Engineer: This site on a PhoU domain-containing protein from Desulfosarcina mixes hydrophobic side chains with charged and polar ones, along helices and a short loop. A nanobody must cover the greasy parts without leaving buried charges unpaired. Numbering is sequential along each chain, with no antibody scheme.

Target: MLVQSATDETVKPILDGLQGINRYLAMINNRLEMLLLSDLPDYVMTDLVKVYQAEEEASQIVRSLNIYCHKTF

Starting nanobody: QVQLQESGGGLVQPGGSLRLSCAASGLTFDNYIMSWYRQAPGKERELVATTLVRTGVAQYADSVKGRFTISRDNAKNTVSLQMNSLKPEDTAVYYCNLVDLRGGGGPSYWGQGTQVTVSS

This is the structural model for those sequences.
Amino acid sequence: MLVQSATDETVKPILDGLQGINRYLAMINNRLEMLLLSDLPDYVMTDLVKVYQAEEEASQIVRSLNIYCHKTF
Amino acid sequence: QVQLQESGGGLVQPGGSLRLSCAASGLTFDNYIMSWYRQAPGKERELVATTLVRTGVAQYADSVKGRFTISRDNAKNTVSLQMNSLKPEDTAVYYCNLVDLRGGGGPSYWGQGTQVTVSS
Repeated sequence: MLVQSATDETVKPILDGLQGINRYLAMINNRLEMLLLSDLPDYVMTDLVKVYQAEEEASQIVRSLNIYCHKTF
Repeated sequence: QVQLQESGGGLVQPGGSLRLSCAASGLTFDNYIMSWYRQAPGKERELVATTLVRTGVAQYADSVKGRFTISRDNAKNTVSLQMNSLKPEDTAVYYCNLVDLRGGGGPSYWGQGTQVTVSS
């Protein structure tokens, strides 16, 4: 019989969720990188760079949350 | 093997200017995004400026818009950050970041950082 601590039962779903979010962010990033290679009008490219920056900020938040979870639990 | 080298950091008085440079080696082409990040002591790293090197399209954080300009130097394969009207709040280690768009989600590359200090 495996005995899991209450901390493990609480943290594992959070870490699984963060891993899932990180996977979707990687998929979005790959699509953005393909679009950034396209020859689209400048105003579209400007918006795509803005989206790229937002995705990078989201990725950083996910990394920070992972660190917090490993430190605290 | 991509290598990034930042330069141009230093100590400057408020209102002064500095120009940071990021030289990339090991690249054979210009299909990449180069970004400048900064991190002040006790704060999270923040994105300052981003450019799509192929076209020169750029985006800036609100806190530096109008004061900082990112540009590329085609002759030297470098991307620069011109920082004008510097404030004490701009004090940080500045990092160059490169994402190779042809790598299809490969790892991004980071420089080791250059210190910028804005102080009387």

Analyst: Every structure and outcome here reflects a computed view of the interface, not a laboratory measurement.

Engineer: The starting design is the current lead, and all mutations are in the binder. Its V57 in CDR2 rests on target M45, T46 and V49, and L101 in CDR3 on target E33, L36 and L37. How would you characterise the impact of V57G with L101I on the bound state?

Analyst: It is predicted to be destabilised. No reliable pose emerges. Glycine may give up useful packing, but the two mutations cannot be separated.

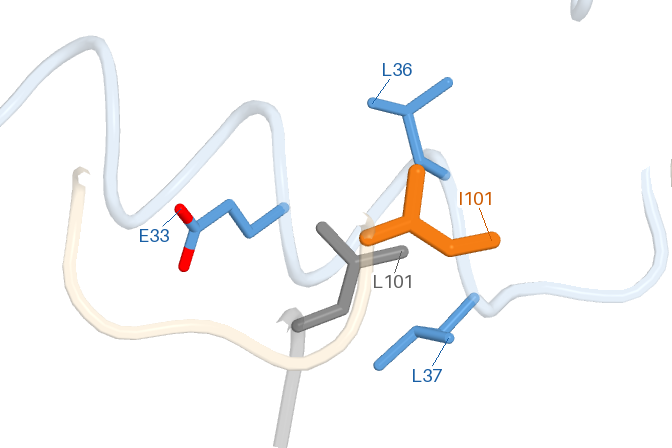
L101I is shown with the old side chain in gray, the new one in orange, and target E33, L36 and L37 in blue. These views use one predicted model apiece and draw its polar contacts as dashes; a bond that most other predictions lack is treated as absent in the text.

Engineer: Binder I33 in CDR1 lies against target L36 and Y52. Does the I33T mutant outperform the current lead at binding?

Analyst: No, it is predicted to underperform. Its placement is uncertain, but a smaller, more polar threonine probably suits these hydrophobic neighbours less well.

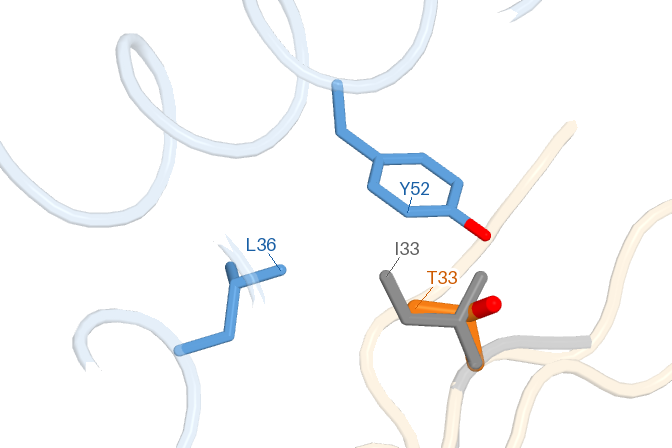
I33T is overlaid on the earlier pose, beside target L36 and Y52.

Engineer: Binder G104 in CDR3 grazes target N30 and E33. Rate G104S: helps, hurts, or neutral?

Analyst: Neutral in the prediction, so glycine stays. Serine finds no lasting contact, and binder G105 loses its backbone hydrogen bond to target E33, apparently at little cost.

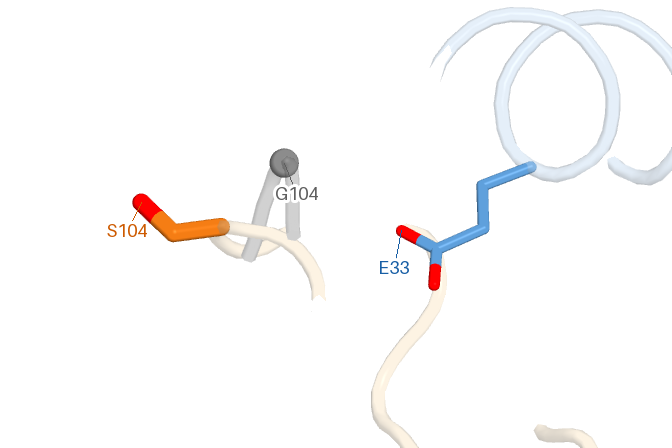
G104S is shown with target E33.

Engineer: Binder I33 meets target L36 and Y52, while V57 covers target M45, T46 and V49. Does I33T with V57F compromise recognition?

Analyst: Yes, predicted recognition is compromised, and there is no dependable pose. I33T already hurts alone, so this says little about phenylalanine.

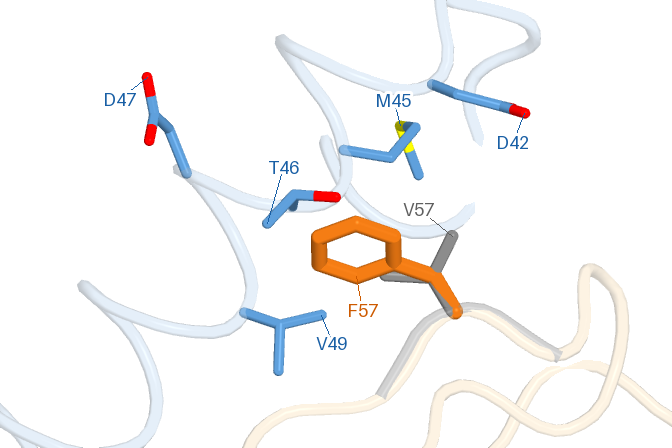
V57F is overlaid on the earlier pose, among target D42, M45, T46, D47 and V49.

Engineer: Again take binder V57, on target M45, T46 and V49, and binder L101, on target E33, L36 and L37. What does V57I with L101K do to the bound state?

Analyst: It is predicted to be greatly stabilised, and this becomes the current lead. I57 touches target D42, and K101 target L37. Binder N31 gains a hydrogen bond to the target L37 backbone, and binder I33 trades target Y52 for E33 and L37. Hydrogen bonds from binder R54 to target L36 and binder G105 to target E33 disappear. The interface seems to resettle, and lysine may suit the acidic surroundings, but neither mutation earns the credit alone.

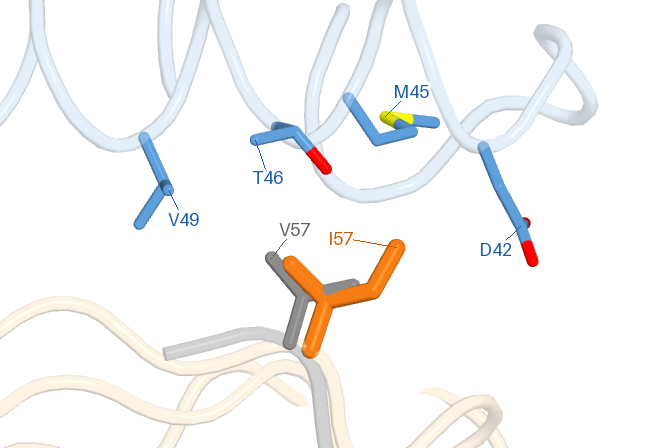
V57I is shown with target D42, M45, T46 and V49.

Engineer: Binder N31 now both touches target L37 and bonds to its backbone, while S108 in CDR3 has no stable partner. Does N31D with S108H bind better than the current lead?

Analyst: No, it is expected to underperform. H108 hydrogen-bonds to target E33, but D31 only brushes target L37. Aspartate lacks asparagine's hydrogen-donating amide, which may explain the lost bond.

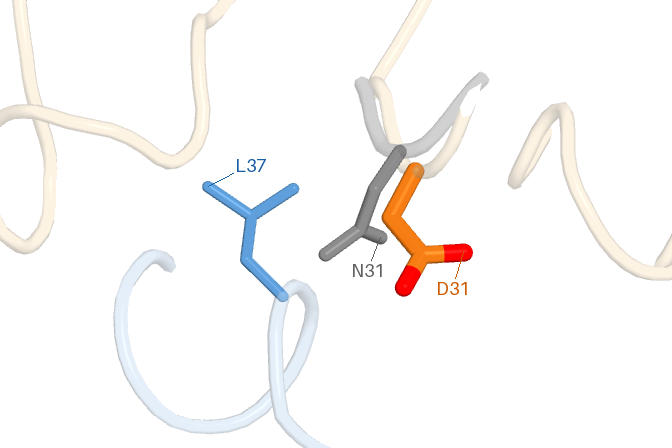
N31D is shown beside target L37.

Engineer: Binder T50 in CDR2 sits against target V49 and Y52. Does T50S help, hurt, or make no difference?

Analyst: It hurts predicted binding severely. Serine hardly reaches target Y52. Binder L52 picks up target V49, but binder I33 loses target L37, and binder L47 loses its backbone hydrogen bond to target Q53. Threonine's extra methyl group probably helps seat the wider interface.

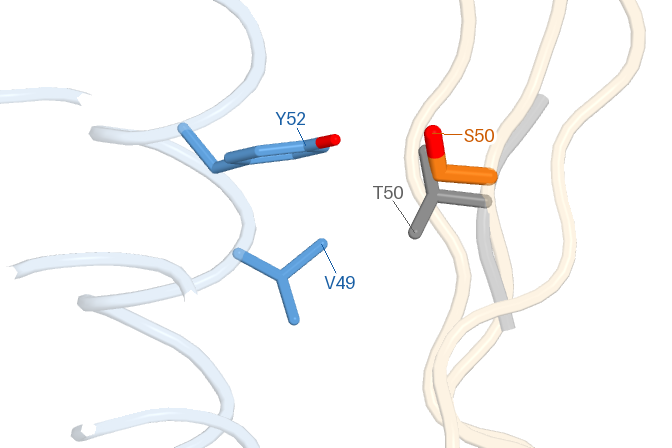
T50S is shown with target V49 and Y52.

Engineer: In CDR1, Y32 skims target L37, and I33 contacts target E33, L36 and L37. Does Y32R with I33L compromise recognition?

Analyst: Yes, modelled recognition is badly compromised. With no trustworthy pose, contacts cannot explain it. Leucine's different branching, the lost ring or the added charge could each contribute.

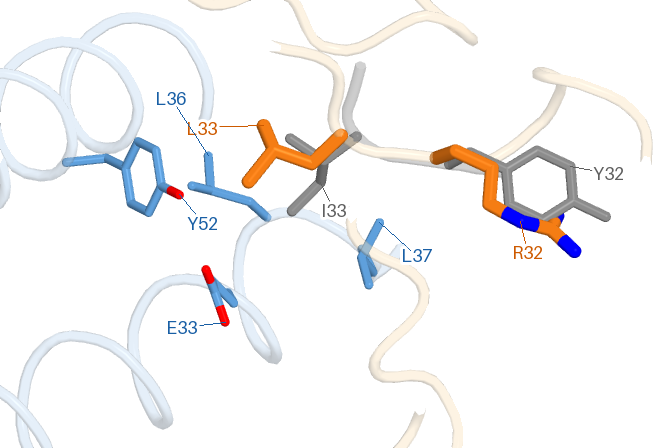
I33L and Y32R are shown with target E33, L36, L37 and Y52.

Engineer: In CDR2, R54 hydrogen-bonds to the target S38 backbone and forms a salt bridge with target D39, while A58 just reaches target V49. How do R54S and A58L together affect the bound state?

Analyst: It is destabilised in the prediction. S54 holds no contact, and L58 still only grazes target V49. Losing arginine's grip on the loop is a plausible cause, though it is not isolated.

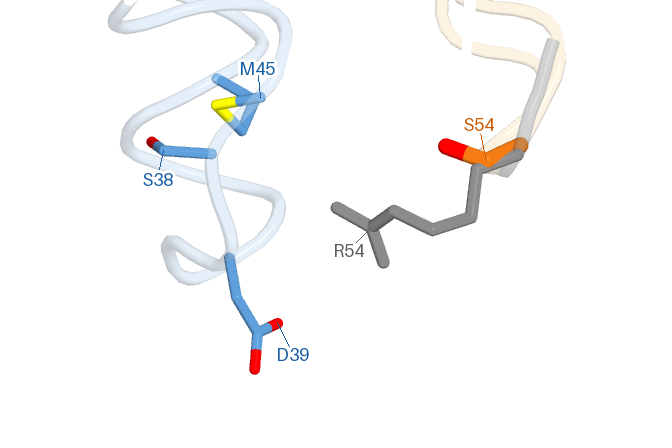
R54S is shown with target S38, D39 and M45.

Engineer: Binder Q59 in CDR2 lies across target V49, K50 and Q53, and binder G104 now brushes target M34. Does Q59W with G104D outperform the current lead?

Analyst: No, its predicted binding is far worse. Both positions keep their partners, but binder L47 loses its backbone bond to target Q53, and binder T50 leaves target Y52. Tryptophan's bulk may prise these apart, or aspartate may be unwelcome near an acidic surface.

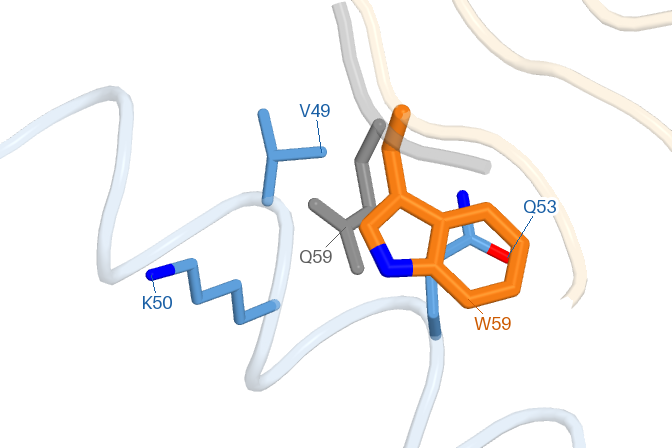
Q59W is shown with target V49, K50 and Q53.

Engineer: Binder A58 makes only glancing contact with target V49. How do you rate A58P?

Analyst: It hurts greatly in the prediction, leaving no credible pose. Proline restricts the backbone and removes its amide hydrogen, so it may distort the strand carrying binder I57 and Q59.

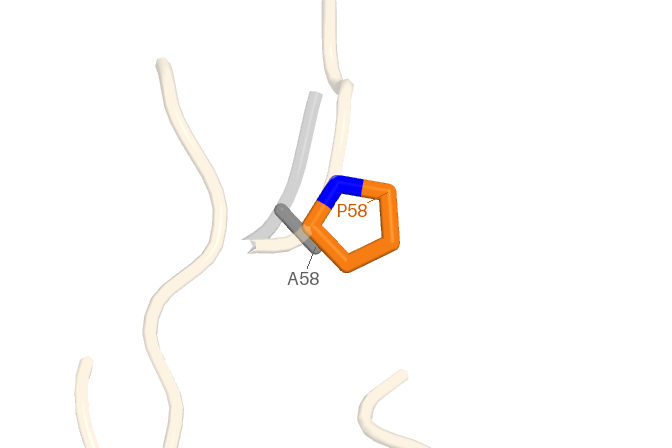
A58P is overlaid on the earlier pose, with no target residue close enough to draw.

Engineer: Binder T55 in CDR2 scarcely meets target D42. Does T55R compromise recognition?

Analyst: No, predicted recognition improves, and T55R joins the current lead. Arginine forms a salt bridge with target D42, hydrogen-bonds to the backbones of target S38 and L40, and rests on target M45. Binder Y37 also gains a hydrogen bond to target E56. Arginine's reach and charged, hydrogen-donating tip likely match this acidic loop.

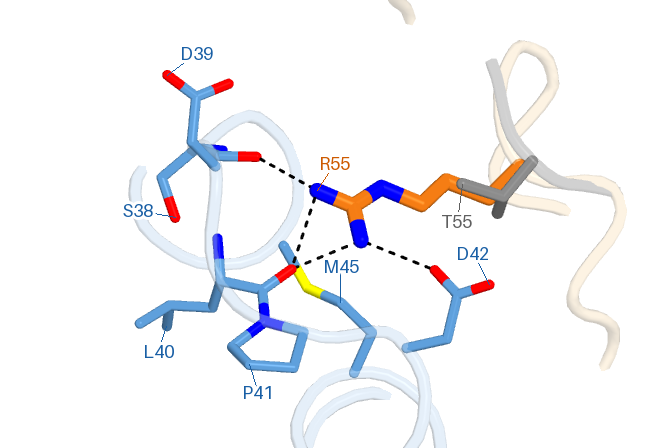
T55R is shown with target S38, D39, L40, P41, D42 and M45.

Engineer: Binder F29 in CDR1 has no persistent target contact. Does F29S outperform the current lead?

Analyst: No, they are predicted to perform alike, so F29 stays. Serine finds no partner either, which probably explains the tolerance, although binder L47 loses contact with target Y52.

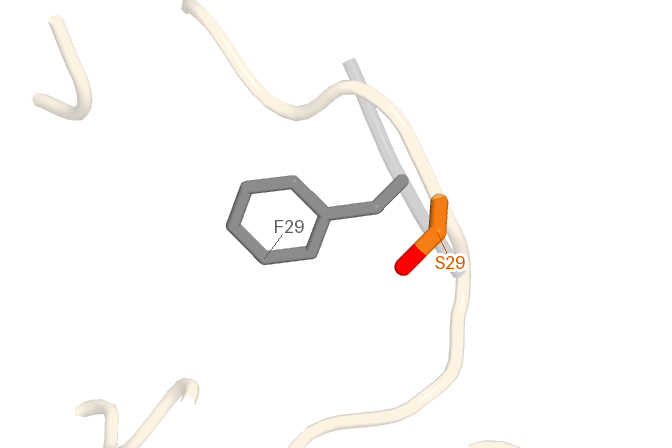
F29S is shown with no target residue near enough to draw.

Engineer: In CDR3, D100 lightly touches target L37, and G106 has no regular partner. Rate D100T with G106L: helps, hurts, or neutral?

Analyst: Helps, by prediction, and both enter the current lead. T100 still only skims target L37, whereas L106 settles against target N30, E33 and M34. Binder K101 loses its hydrogen bond to target N30 and its packing and salt bridge with target E33. Leucine's packing may outweigh those losses, and removing a negative charge may also help.

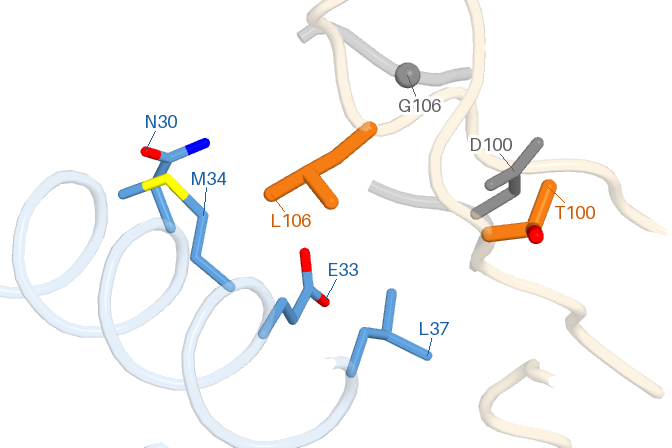
G106L and D100T are shown with target N30, E33, M34 and L37.

Engineer: Binder Y32 still grazes target L37, and binder I33 spans target E33, L36 and L37. How would you characterise the bound state after Y32K with I33V?

Analyst: It is predicted to be strongly destabilised. K32 remains marginal at target L37, V33 keeps target L36 and L37 but loses E33, and binder Y37 stops packing against target E56. Valine may be too short, though losing tyrosine could also unsettle CDR1.

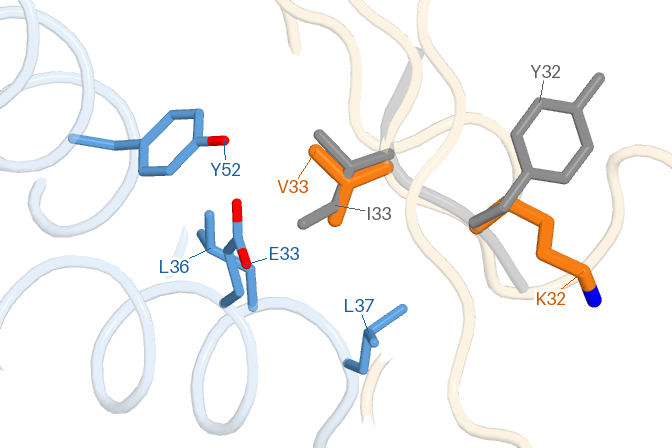
I33V and Y32K are shown with target E33, L36, L37 and Y52.

Engineer: Binder L106 covers target N30, E33 and M34. Does L106W bind better than the current lead?

Analyst: No, it is computed to underperform. Tryptophan keeps target M34 but exchanges N30 and E33 for L37. Binder K101 loses its packing on target L37, and binder E46 loses target Q60. The large ring probably fits leucine's spot poorly and displaces K101.

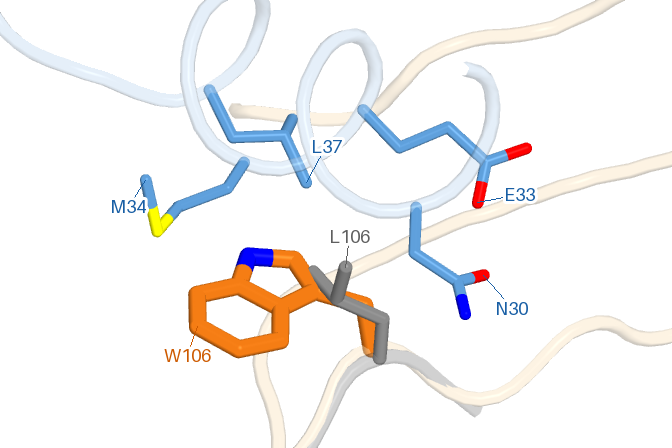
L106W is shown with target N30, E33, M34 and L37.

Engineer: Binder R55 engages target S38, L40, D42 and M45, and V99 in CDR3 touches target E33. Does R55S with V99L compromise recognition?

Analyst: Yes, predicted recognition suffers. S55 retains only a faint contact with target D42, while L99 adds target L37. Binder I33, Y37 and E46 lose their packing against target E33, E56 and Q60, respectively. Losing arginine's network is the likely cost, but L99 may contribute.

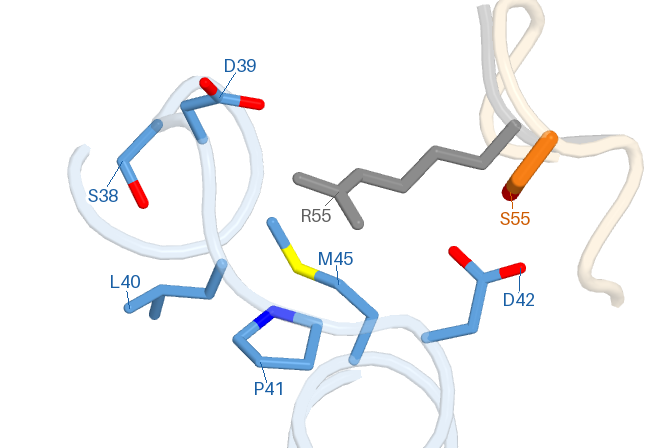
R55S is shown with target S38, D39, L40, P41, D42 and M45.

Engineer: Which design comes out best overall?

Analyst: The one carrying T55R, V57I, D100T, L101K and G106L. It is predicted to bind far better than the start, with a confidently modelled interface.

Final nanobody: QVQLQESGGGLVQPGGSLRLSCAASGLTFDNYIMSWYRQAPGKERELVATTLVRRGIAQYADSVKGRFTISRDNAKNTVSLQMNSLKPEDTAVYYCNLVTKRGGGLPSYWGQGTQVTVSS

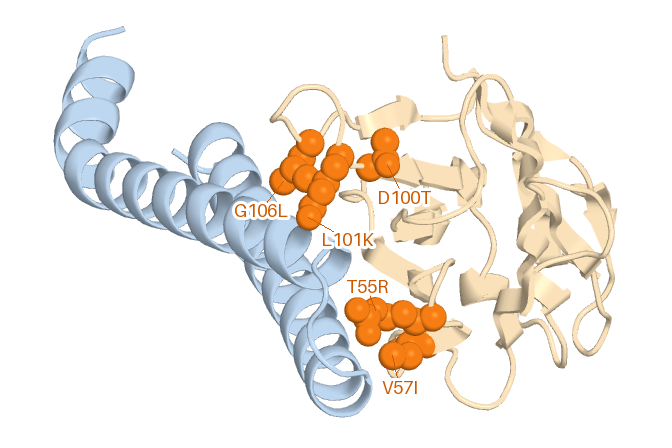
The whole final complex shows the target in pale blue and the binder in pale orange, with side chains that differ from the start as orange spheres.

Engineer: What does this target want from a binder?

Analyst: The predictions favor closely fitted packing bordered by hydrogen-bond donors. Binder I33 covers target E33, L36 and L37, and binder T50 covers target V49 and Y52, and a smaller, more polar replacement hurts at either. Position 106 prefers leucine to tryptophan. At the target loop, arginine at binder position 55 gives the one improvement traced to a single mutation.

They also favor keeping binder N31, Y32, R54 and Q59, and adopting I57 with K101 and T100 with L106, though that evidence comes from paired mutations. The framework contributes too, with binder L47 against target Y52, Q53 and E56, and binder E44 in a salt bridge with target R63.

The predictions argue against proline at binder position 58 and, less certainly, against removing donors at 31, 54 or 55, adding bulk at 59, or replacing Y32 and I33 together.